The target is a bacterial NIF system FeS cluster assembly NifU C-terminal domain-containing protein.

Target sequence: MREKVVNALNRVRPYLQNDGGDIDLIEITDDMTVKVKLTGACHGCPYAMQTLRAGVEQAIIQEVPEIRHVISA

Starting nanobody, numbered sequentially along the chain: QVQLQESGGGLVQAGGSLRLSCAASGRTFSTAAMGWFRKAPGKEREFVAAIISRDGTIYYADSVKGRFAFSRDNAKNTVYLQMNSLKPEDTAVYYCVALVLARDSDGEPVLKKYWGQGTQVTVSS

Backbone model:
Amino acid sequence: MREKVVNALNRVRPYLQNDGGDIDLIEITDDMTVKVKLTGACHGCPYAMQTLRAGVEQAIIQEVPEIRHVISA
Amino acid sequence: QVQLQESGGGLVQAGGSLRLSCAASGRTFSTAAMGWFRKAPGKEREFVAAIISRDGTIYYADSVKGRFAFSRDNAKNTVYLQMNSLKPEDTAVYYCVALVLARDSDGEPVLKKYWGQGTQVTVSS
Repeated sequence: MREKVVNALNRVRPYLQNDGGDIDLIEITDDMTVKVKLTGACHGCPYAMQTLRAGVEQAIIQEVPEIRHVISA
Repeated sequence: QVQLQESGGGLVQAGGSLRLSCAASGRTFSTAAMGWFRKAPGKEREFVAAIISRDGTIYYADSVKGRFAFSRDNAKNTVYLQMNSLKPEDTAVYYCVALVLARDSDGEPVLKKYWGQGTQVTVSS
């Protein structure tokens, strides 16, 4: 499962990097929450960060349906 | 390919109302978020409102809170922006935006952002 989550993150990372951001996996919790660190995408624009987090969440869940949520730590 | 078609713009007196629509169409796609941005002459493009598709959370820019209402119709893949109590400073081209989760030719997930052509809103004093 961790390998599948990492693979999904790696597939979407280039799109984040093109916007000047990046993403790192922090952990996958026992309740199937993926914690990530989103950096650099939009300074002072929290709505852009929330839409990016939502896109990453949907991509991860599509590949690993057991995941319940993705949160930014 | 996703296509966004905006409608509902126009000329309105200050204090008036307009309702913008944006219909999303195309082959096999799901949206992660949809929203509205606006661009006024001499200003940077600014965020107006957006919805997170999975949980329905709606965000508004502070300048429009209480005056604009965002809604969606999932059956029609359409979002709406009801704009009330319009002010001259709301004059701008309003763009519909969608963040789309798609698959590339290898079947791998990709995120893409699509913009509509824009619809002009002009608020006269």

All structures here are computed models, and the binding outcomes are predicted from them rather than measured.

What does Ala50Gly do in the binder's CDR2, where the alanine has no steady contact with the target?

It brings a large predicted gain, and the variant becomes the parent sequence, the basis for further mutation and comparison. Gly50 grazes target Tyr47, which gains a hydrogen bond to the backbone of binder Met34. Binder Ile52 leaves target Ala54 for Tyr47 and Gln50, while binder Ser30 loses its hydrogen bond to target Gln58. Removing the methyl group probably makes room for the tyrosine ring.

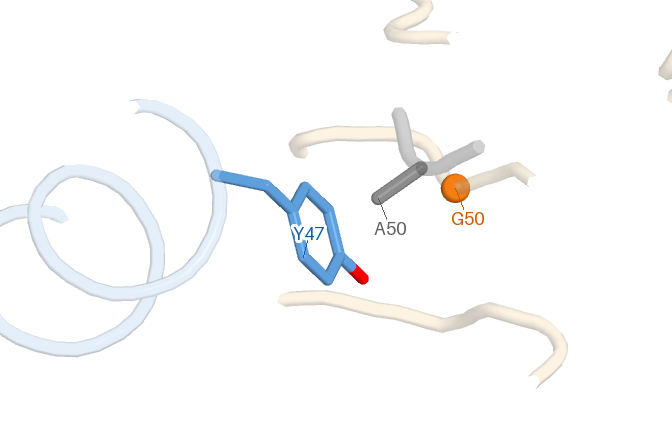
Ala50Gly beside target Tyr47, with the old side chain in gray, the new in orange and target residues in blue. The close-ups each come from a single predicted structure, whose polar contacts are dashed; the discussion ignores those that don't recur across predictions.

How do Ser53Ala in CDR2 and Leu99Glu, Leu101Phe and Pro109Ser in CDR3 fare together? On the target, Ser53 brushes Gln58, Leu99 meets Tyr15 and Thr51, Leu101 covers Gln58, Ala59 and Gln62, and Pro109 rests against Arg11 and Glu63.

Predicted affinity is far lower, and the binder cannot be placed reliably. Burying a charge at position 99 may be costly, but no mutation is tested separately.

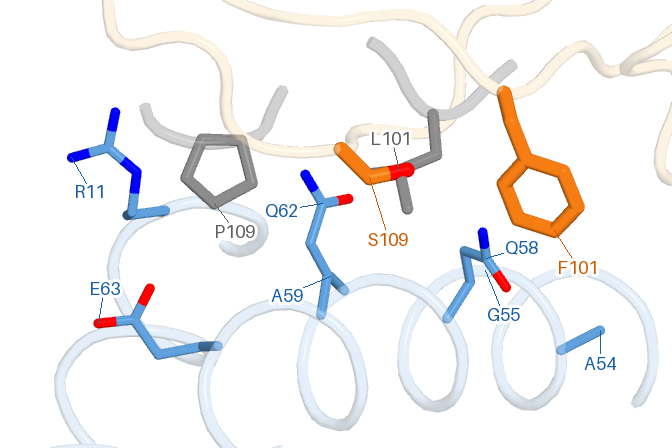
Leu101Phe and Pro109Ser with target Arg11, Gln58, Ala59, Gln62 and Glu63.

Does Ser30Leu matter in CDR1, where the serine only skims target Gln58?

It is predicted to be tolerated, with essentially no change, and is not kept. Leucine makes similarly faint contact, suggesting that this position offers little surface to bury. Elsewhere, binder Lys113 loses its salt bridge to target Asp19.

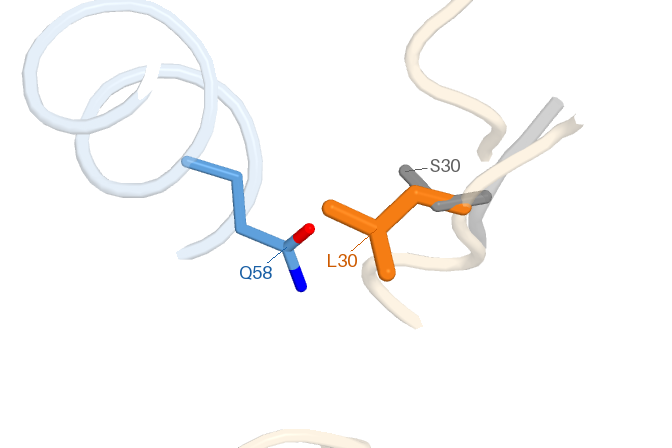
Ser30Leu beside target Gln58.

What follows from Arg103His and Glu108Asp in CDR3? Arg103 lies against target Gln62 and forms a salt bridge with Glu63. Binder Glu108 leans on target Arg11 and pairs with its charge, but also sits near the like-charged Glu63.

The pair is predicted to be very damaging. His103 hydrogen-bonds to target Gln62, and Asp108 hardly reaches Arg11. Both salt bridges disappear, plausibly because the side chains are shorter and histidine is mostly neutral, and little seems to compensate.

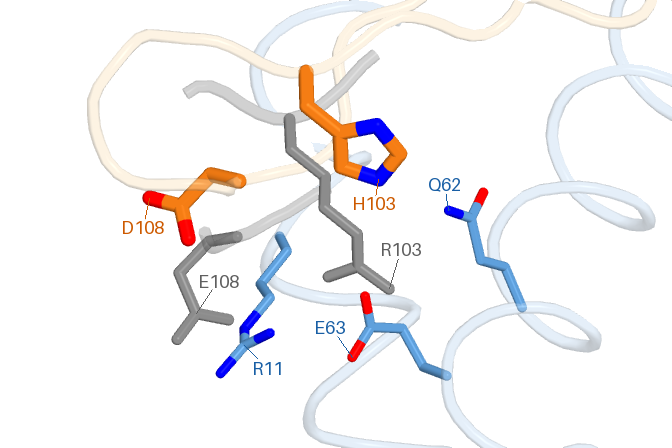
Glu108Asp and Arg103His with target Arg11, Gln62 and Glu63.

What is the effect of Ala33Lys in CDR1, where the alanine sits against target Thr51?

This variant is a far poorer predicted binder, with no dependable model of the complex. A long, charged side chain probably cannot fit a space suited to a methyl group.

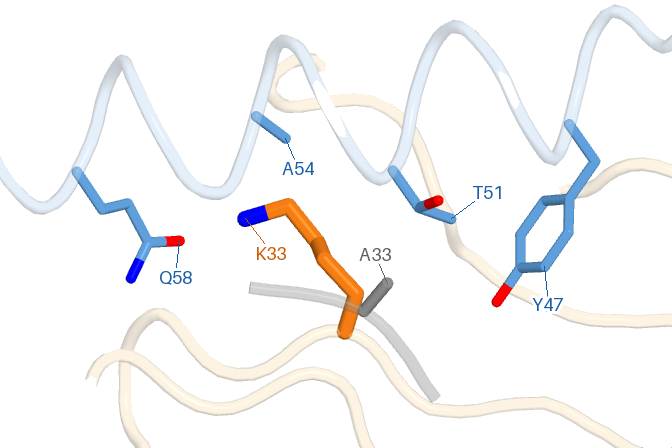
Ala33Lys, laid onto the parent's pose, with target Tyr47, Thr51, Ala54 and Gln58.

And what of the neighboring CDR1 mutation Ala32Lys, at a residue that contacts target Ala54?

The predicted loss is large, and the binding geometry is uncertain. Lysine likely crowds the target helix or buries its charge without a partner.

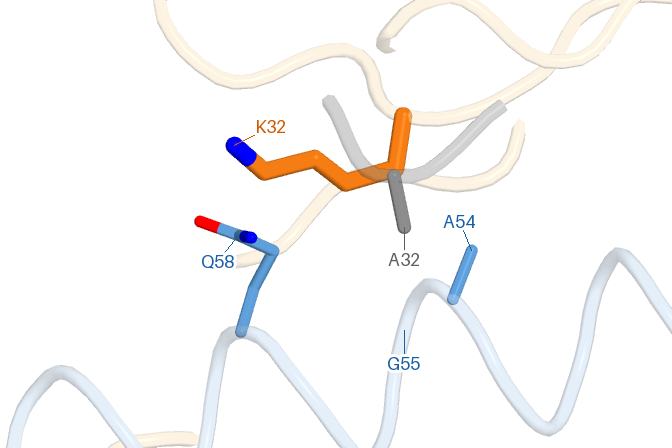
Ala32Lys with target Ala54, Gly55 and Gln58.

How does CDR3 respond to Leu99Tyr with Glu108Tyr? Leu99 touches target Tyr15 and Thr51, and Glu108 forms its salt bridge with target Arg11.

The combination is predicted to destabilize the complex greatly. Tyr99 keeps target Thr51 but loses Tyr15, while Tyr108 lies against Arg11. Binder Leu111 and Lys113 also lose contact with target Val12 and Tyr15, respectively. The ring at position 99 may disturb this hydrophobic cluster, though the trial does not isolate it.

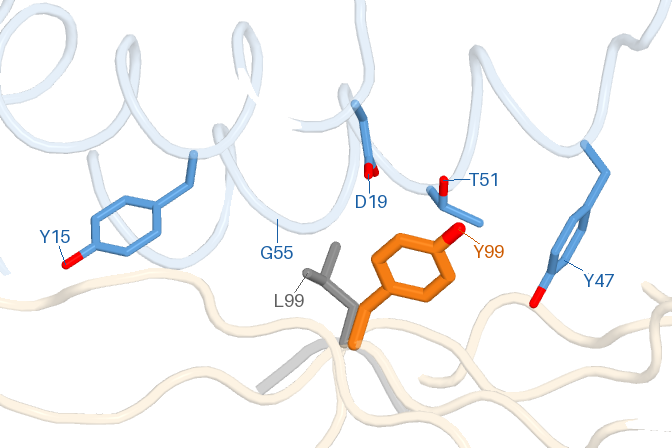
Leu99Tyr with target Tyr15, Asp19, Tyr47, Thr51 and Gly55.

What happens with Thr31Tyr in CDR1 and Ile52Gln in CDR2? Thr31 makes a backbone hydrogen bond to target Gln58, and Ile52 nestles among target Tyr47, Gln50 and Thr51.

Predicted affinity is much lower, and no trustworthy arrangement emerges. Polar glutamine may be a poor substitute for isoleucine's hydrophobic surface, although the added tyrosine could also contribute.

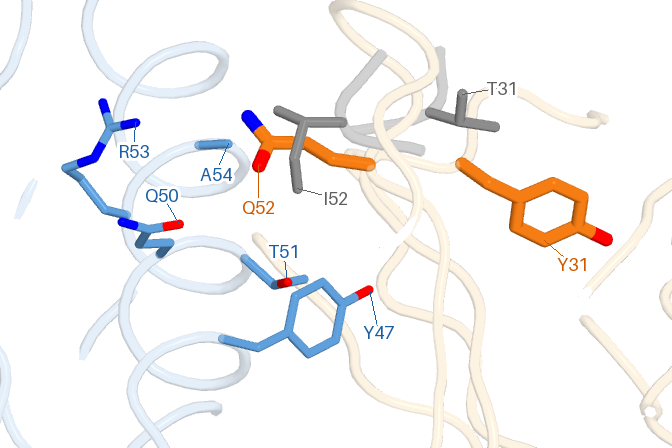
Ile52Gln and Thr31Tyr with target Tyr47, Gln50, Thr51, Arg53 and Ala54.

Where does pairing Leu101Val with Glu108Tyr in CDR3 lead? Leu101 spans target Gln58, Ala59 and Gln62, while Glu108 pairs with target Arg11 near Glu63.

The result is a better predicted binder, and both mutations enter the parent sequence. Val101 retains target Gln58 and Ala59, and Tyr108 rests on Arg11. Binder Ser30 and Arg103 gain hydrogen bonds to target Gln58 and Gln62, respectively. Binder Asp106 gains a salt bridge to target Arg11, while Lys113 loses its own to Asp19. Valine may fit the helix more closely, and tyrosine may relieve charge repulsion. Since Glu108Tyr can be accommodated, Leu99Tyr looks the likelier cause of the earlier loss.

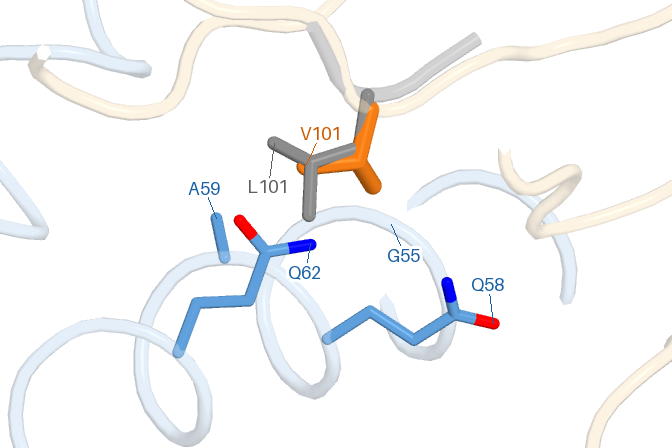
Leu101Val with target Gly55, Gln58, Ala59 and Gln62.

What comes of Thr31Ile and Ala32Val in CDR1 with Gly50Ala and Ser53Arg in CDR2? All the old contacts are light: Thr31 and Ser53 with target Gln58, Ala32 with target Ala54, Gly55 and Gln58, and Gly50 with target Tyr47.

The set is predicted to be damaging. Val32 presses against target Gly55 and Gln58, but Ile31 and Arg53 find no lasting partner, and Ala50 only brushes target Thr51. Target Tyr47 loses its contacts with binder Met34 and Ile52, which suggests that the restored methyl group at position 50 gets in its way.

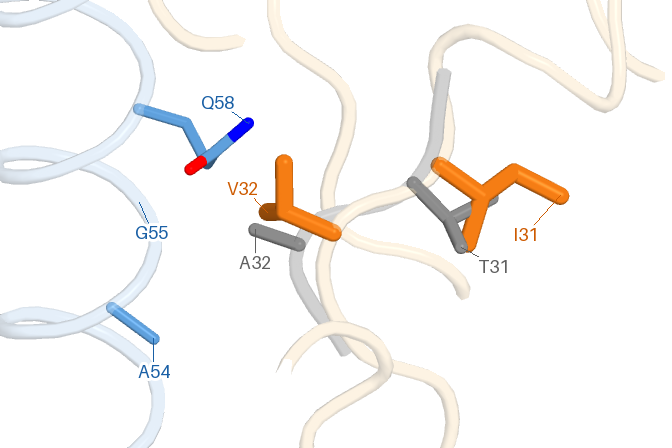
Ala32Val and Thr31Ile with target Ala54, Gly55 and Gln58.

How does Ala32Val fare alongside Ser53Trp and Arg54Asn in CDR2 and Arg103Thr in CDR3? Ala32 and Ser53 lightly touch the target around Gln58. Arg54 forms a salt bridge with target Glu57, and Arg103 bonds with target Gln62 and Glu63.

Together they are predicted to be advantageous, and all four are carried forward. Val32 fits against target Ala54, Gly55 and Gln58, Asn54 hydrogen-bonds to Gln58, and binder Tyr108 reaches Glu63. Trp53 has no steady contact, and Thr103 just grazes target Gln62. Both arginine salt bridges vanish, as do those from binder Asp104 and Asp106 to target Arg11. A closer fit may outweigh these exposed charge pairs, but no single mutation can take the credit.

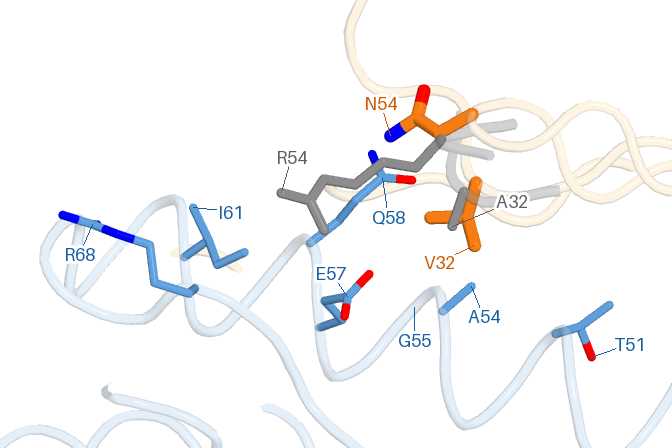
Ala32Val and Arg54Asn with target Ala54, Gly55, Glu57 and Gln58.

What do Ser30Tyr, Thr31Tyr and Ala33Tyr in CDR1 do with Lys113Tyr in CDR3? Ser30 and Thr31 contact target Gln58, Ala33 meets Thr51, and Lys113 lies along target Tyr15, again paired with Asp19.

A large predicted loss follows. Tyr30 meets target Gln58, but Tyr31 loses contact. Tyr33 moves to target Cys45 and Pro46, and Tyr113 trades Asp19 for Cys42 and Gly44. Binder Met34 and Ile52 release target Tyr47, so the added bulk seems to shift the binder from its seat.

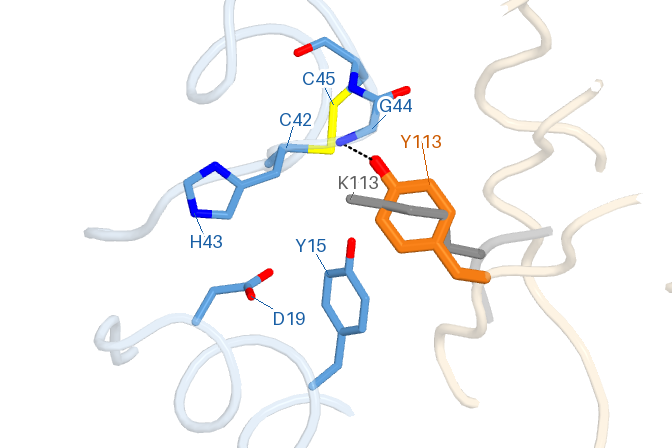
Lys113Tyr with target Tyr15, Asp19, Cys42 and Gly44.

What results from Ser30Tyr and Gly35Ser in CDR1 plus Gly50Phe and Tyr59Phe in CDR2? Ser30 skims target Gln58, both glycines brush target Tyr47, and Tyr59 covers target Pro46, Tyr47 and Gln50.

This is a poorer predicted binder than the parent sequence. Tyr30 rests on target Gln58 and Phe50 on Tyr47, Gln50 and Thr51, but Ser35 has no steady partner and Phe59 keeps only Gln50. Target Tyr47 again loses binder Met34 and Ile52, probably because Phe50 fills the space that glycine leaves open.

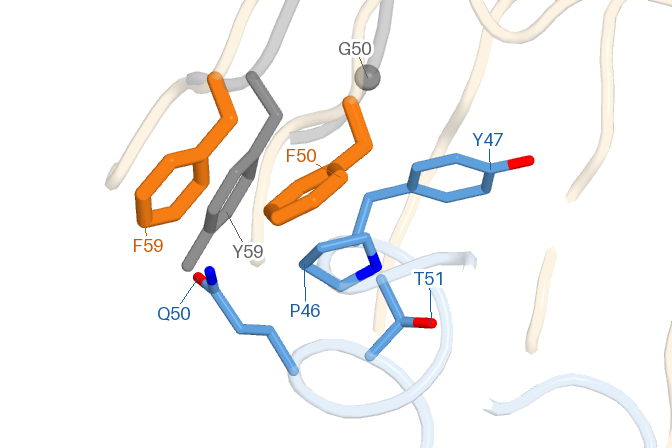
Tyr59Phe and Gly50Phe with target Pro46, Tyr47, Gln50 and Thr51.

How do Met34Phe in CDR1, Tyr59Leu in CDR2, and Leu99Ile and Leu111Trp in CDR3 combine? On the target, Met34 bonds through its backbone to Tyr47, Tyr59 covers Pro46, Tyr47 and Gln50, Leu99 meets Tyr15 and Thr51, and Leu111 touches Val12, Tyr15 and Gly55.

They are predicted to destabilize the complex severely. Phe34 keeps the backbone bond, but Leu59 loses target Pro46 and Ile99 trades Tyr15 for Tyr47. Trp111 adds target Thr51, Leu52 and Val56, hydrogen-bonding to the Thr51 backbone. Meanwhile, binder Ala33 and Ile52 lose Thr51, and Val32 loses Gly55. Tryptophan may win its contacts by displacing other binder residues.

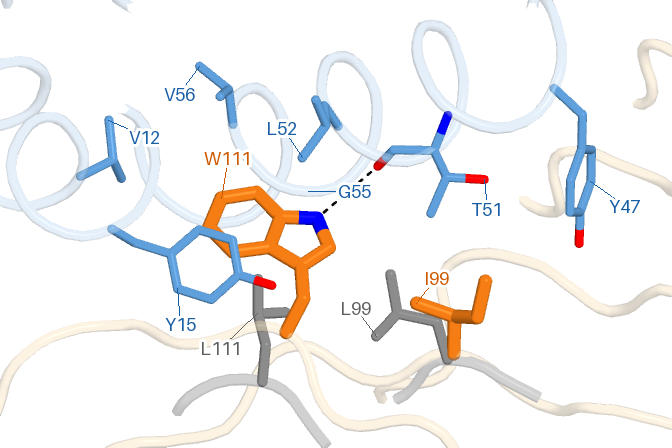
Leu111Trp and Leu99Ile, with the old binder laid onto the new pose, near target Val12, Tyr15, Tyr47 and Thr51.

What about Ala33Gln in CDR1 with Leu111Thr in CDR3? Ala33 adjoins target Thr51, and Leu111 sits among target Val12, Tyr15 and Gly55.

Predicted affinity falls steeply, and the binder's placement is unresolved. Glutamine may be too large for its site, threonine too small and polar for its own, or both.

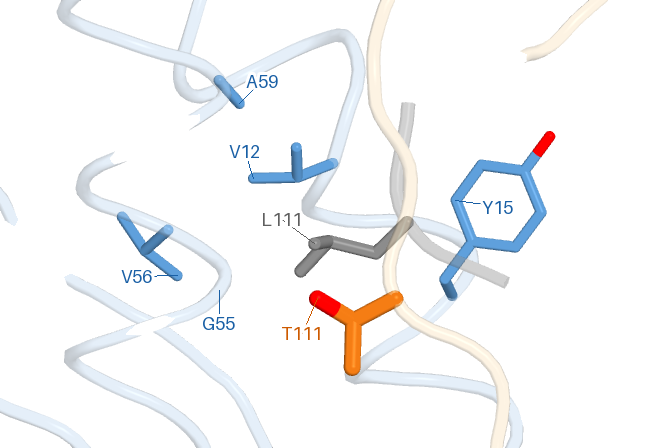
Leu111Thr with target Val12, Tyr15, Gly55, Val56 and Ala59.

How does the binder take Val32Ala, Ile52Ser, Val101Leu and Tyr108Asn, spread across its three CDRs? On the target, Val32 contacts Ala54, Gly55 and Gln58, Ile52 meets Tyr47, Gln50 and Thr51, Val101 touches Gln58 and Ala59, and Tyr108 spans Arg11 and Glu63.

The set is predicted to be highly damaging and yields no reliable geometry. Three side chains shrink, which probably strips away useful nonpolar surface.

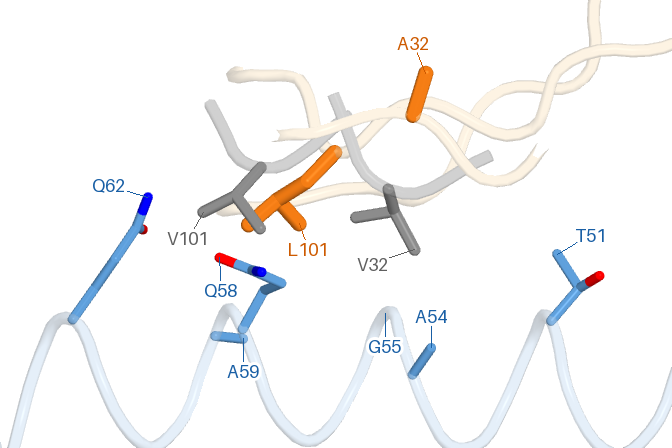
Val101Leu and Val32Ala with target Ala54, Gly55, Gln58 and Ala59.

What is the outcome of Met34Gln in CDR1, Gly50Ala in CDR2, and Val101Leu and Tyr108Leu in CDR3? Met34 and Gly50 border target Tyr47, Val101 meets target Gln58 and Ala59, and Tyr108 covers target Arg11 and Glu63.

The variant is a much poorer predicted binder. Leu101 keeps valine's partners, but Leu108 loses target Glu63. Binder Ala50 and Phe37 now contact target Tyr47, while Gln34 lacks the backbone bond to it and Ile52 loses the ring. This again suggests crowding at position 50, though the other mutations may contribute.

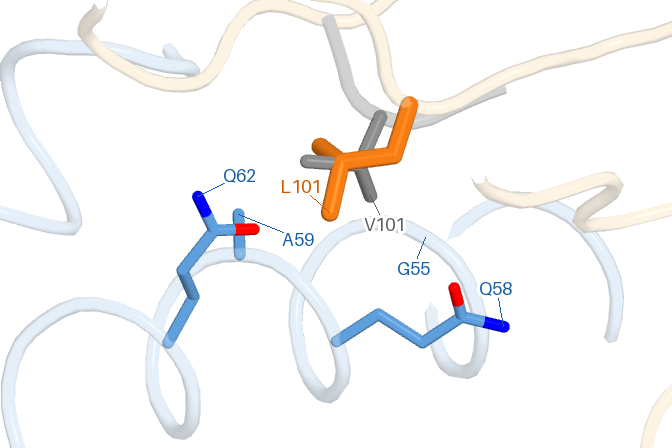
Val101Leu with target Gly55, Gln58, Ala59 and Gln62.

The best design overall comes from the eleventh trial and is a far better predicted binder than the start, with a confidently modeled interface. It carries Ala32Val, Ala50Gly, Ser53Trp, Arg54Asn, Leu101Val, Arg103Thr and Glu108Tyr.

Final sequence: QVQLQESGGGLVQAGGSLRLSCAASGRTFSTVAMGWFRKAPGKEREFVAGIIWNDGTIYYADSVKGRFAFSRDNAKNTVYLQMNSLKPEDTAVYYCVALVVATDSDGYPVLKKYWGQGTQVTVSS

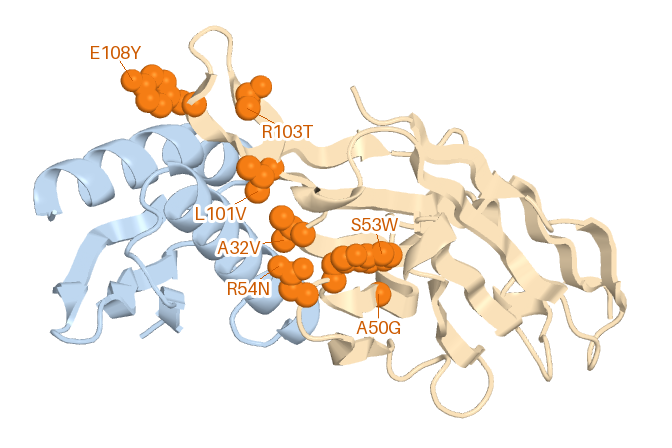
The whole final complex, with the target in pale blue, the binder in pale orange and side chains that differ from the start as orange spheres.

Above all, the predictions favor leaving room for target Tyr47, with glycine at binder position 50, a backbone hydrogen bond from Met34, and Phe47, Ile52 and Tyr59 around the ring. Along the target helix from Thr51 to Ala59, they favor compact nonpolar binder residues: Val32, Ala33 and Val101. Binder Leu99 and Leu111 suit the patch around target Tyr15, Tyr108 suits target Arg11 and Glu63, and Asn54 offers target Gln58 a hydrogen bond, although these preferences rest on combined mutations.

Several salt bridges appear dispensable when the fit improves elsewhere. The predictions disfavor lysine at binder position 32 or 33, and combinations that fill position 50, make position 52 polar, or put large rings at 33, 99 or 111.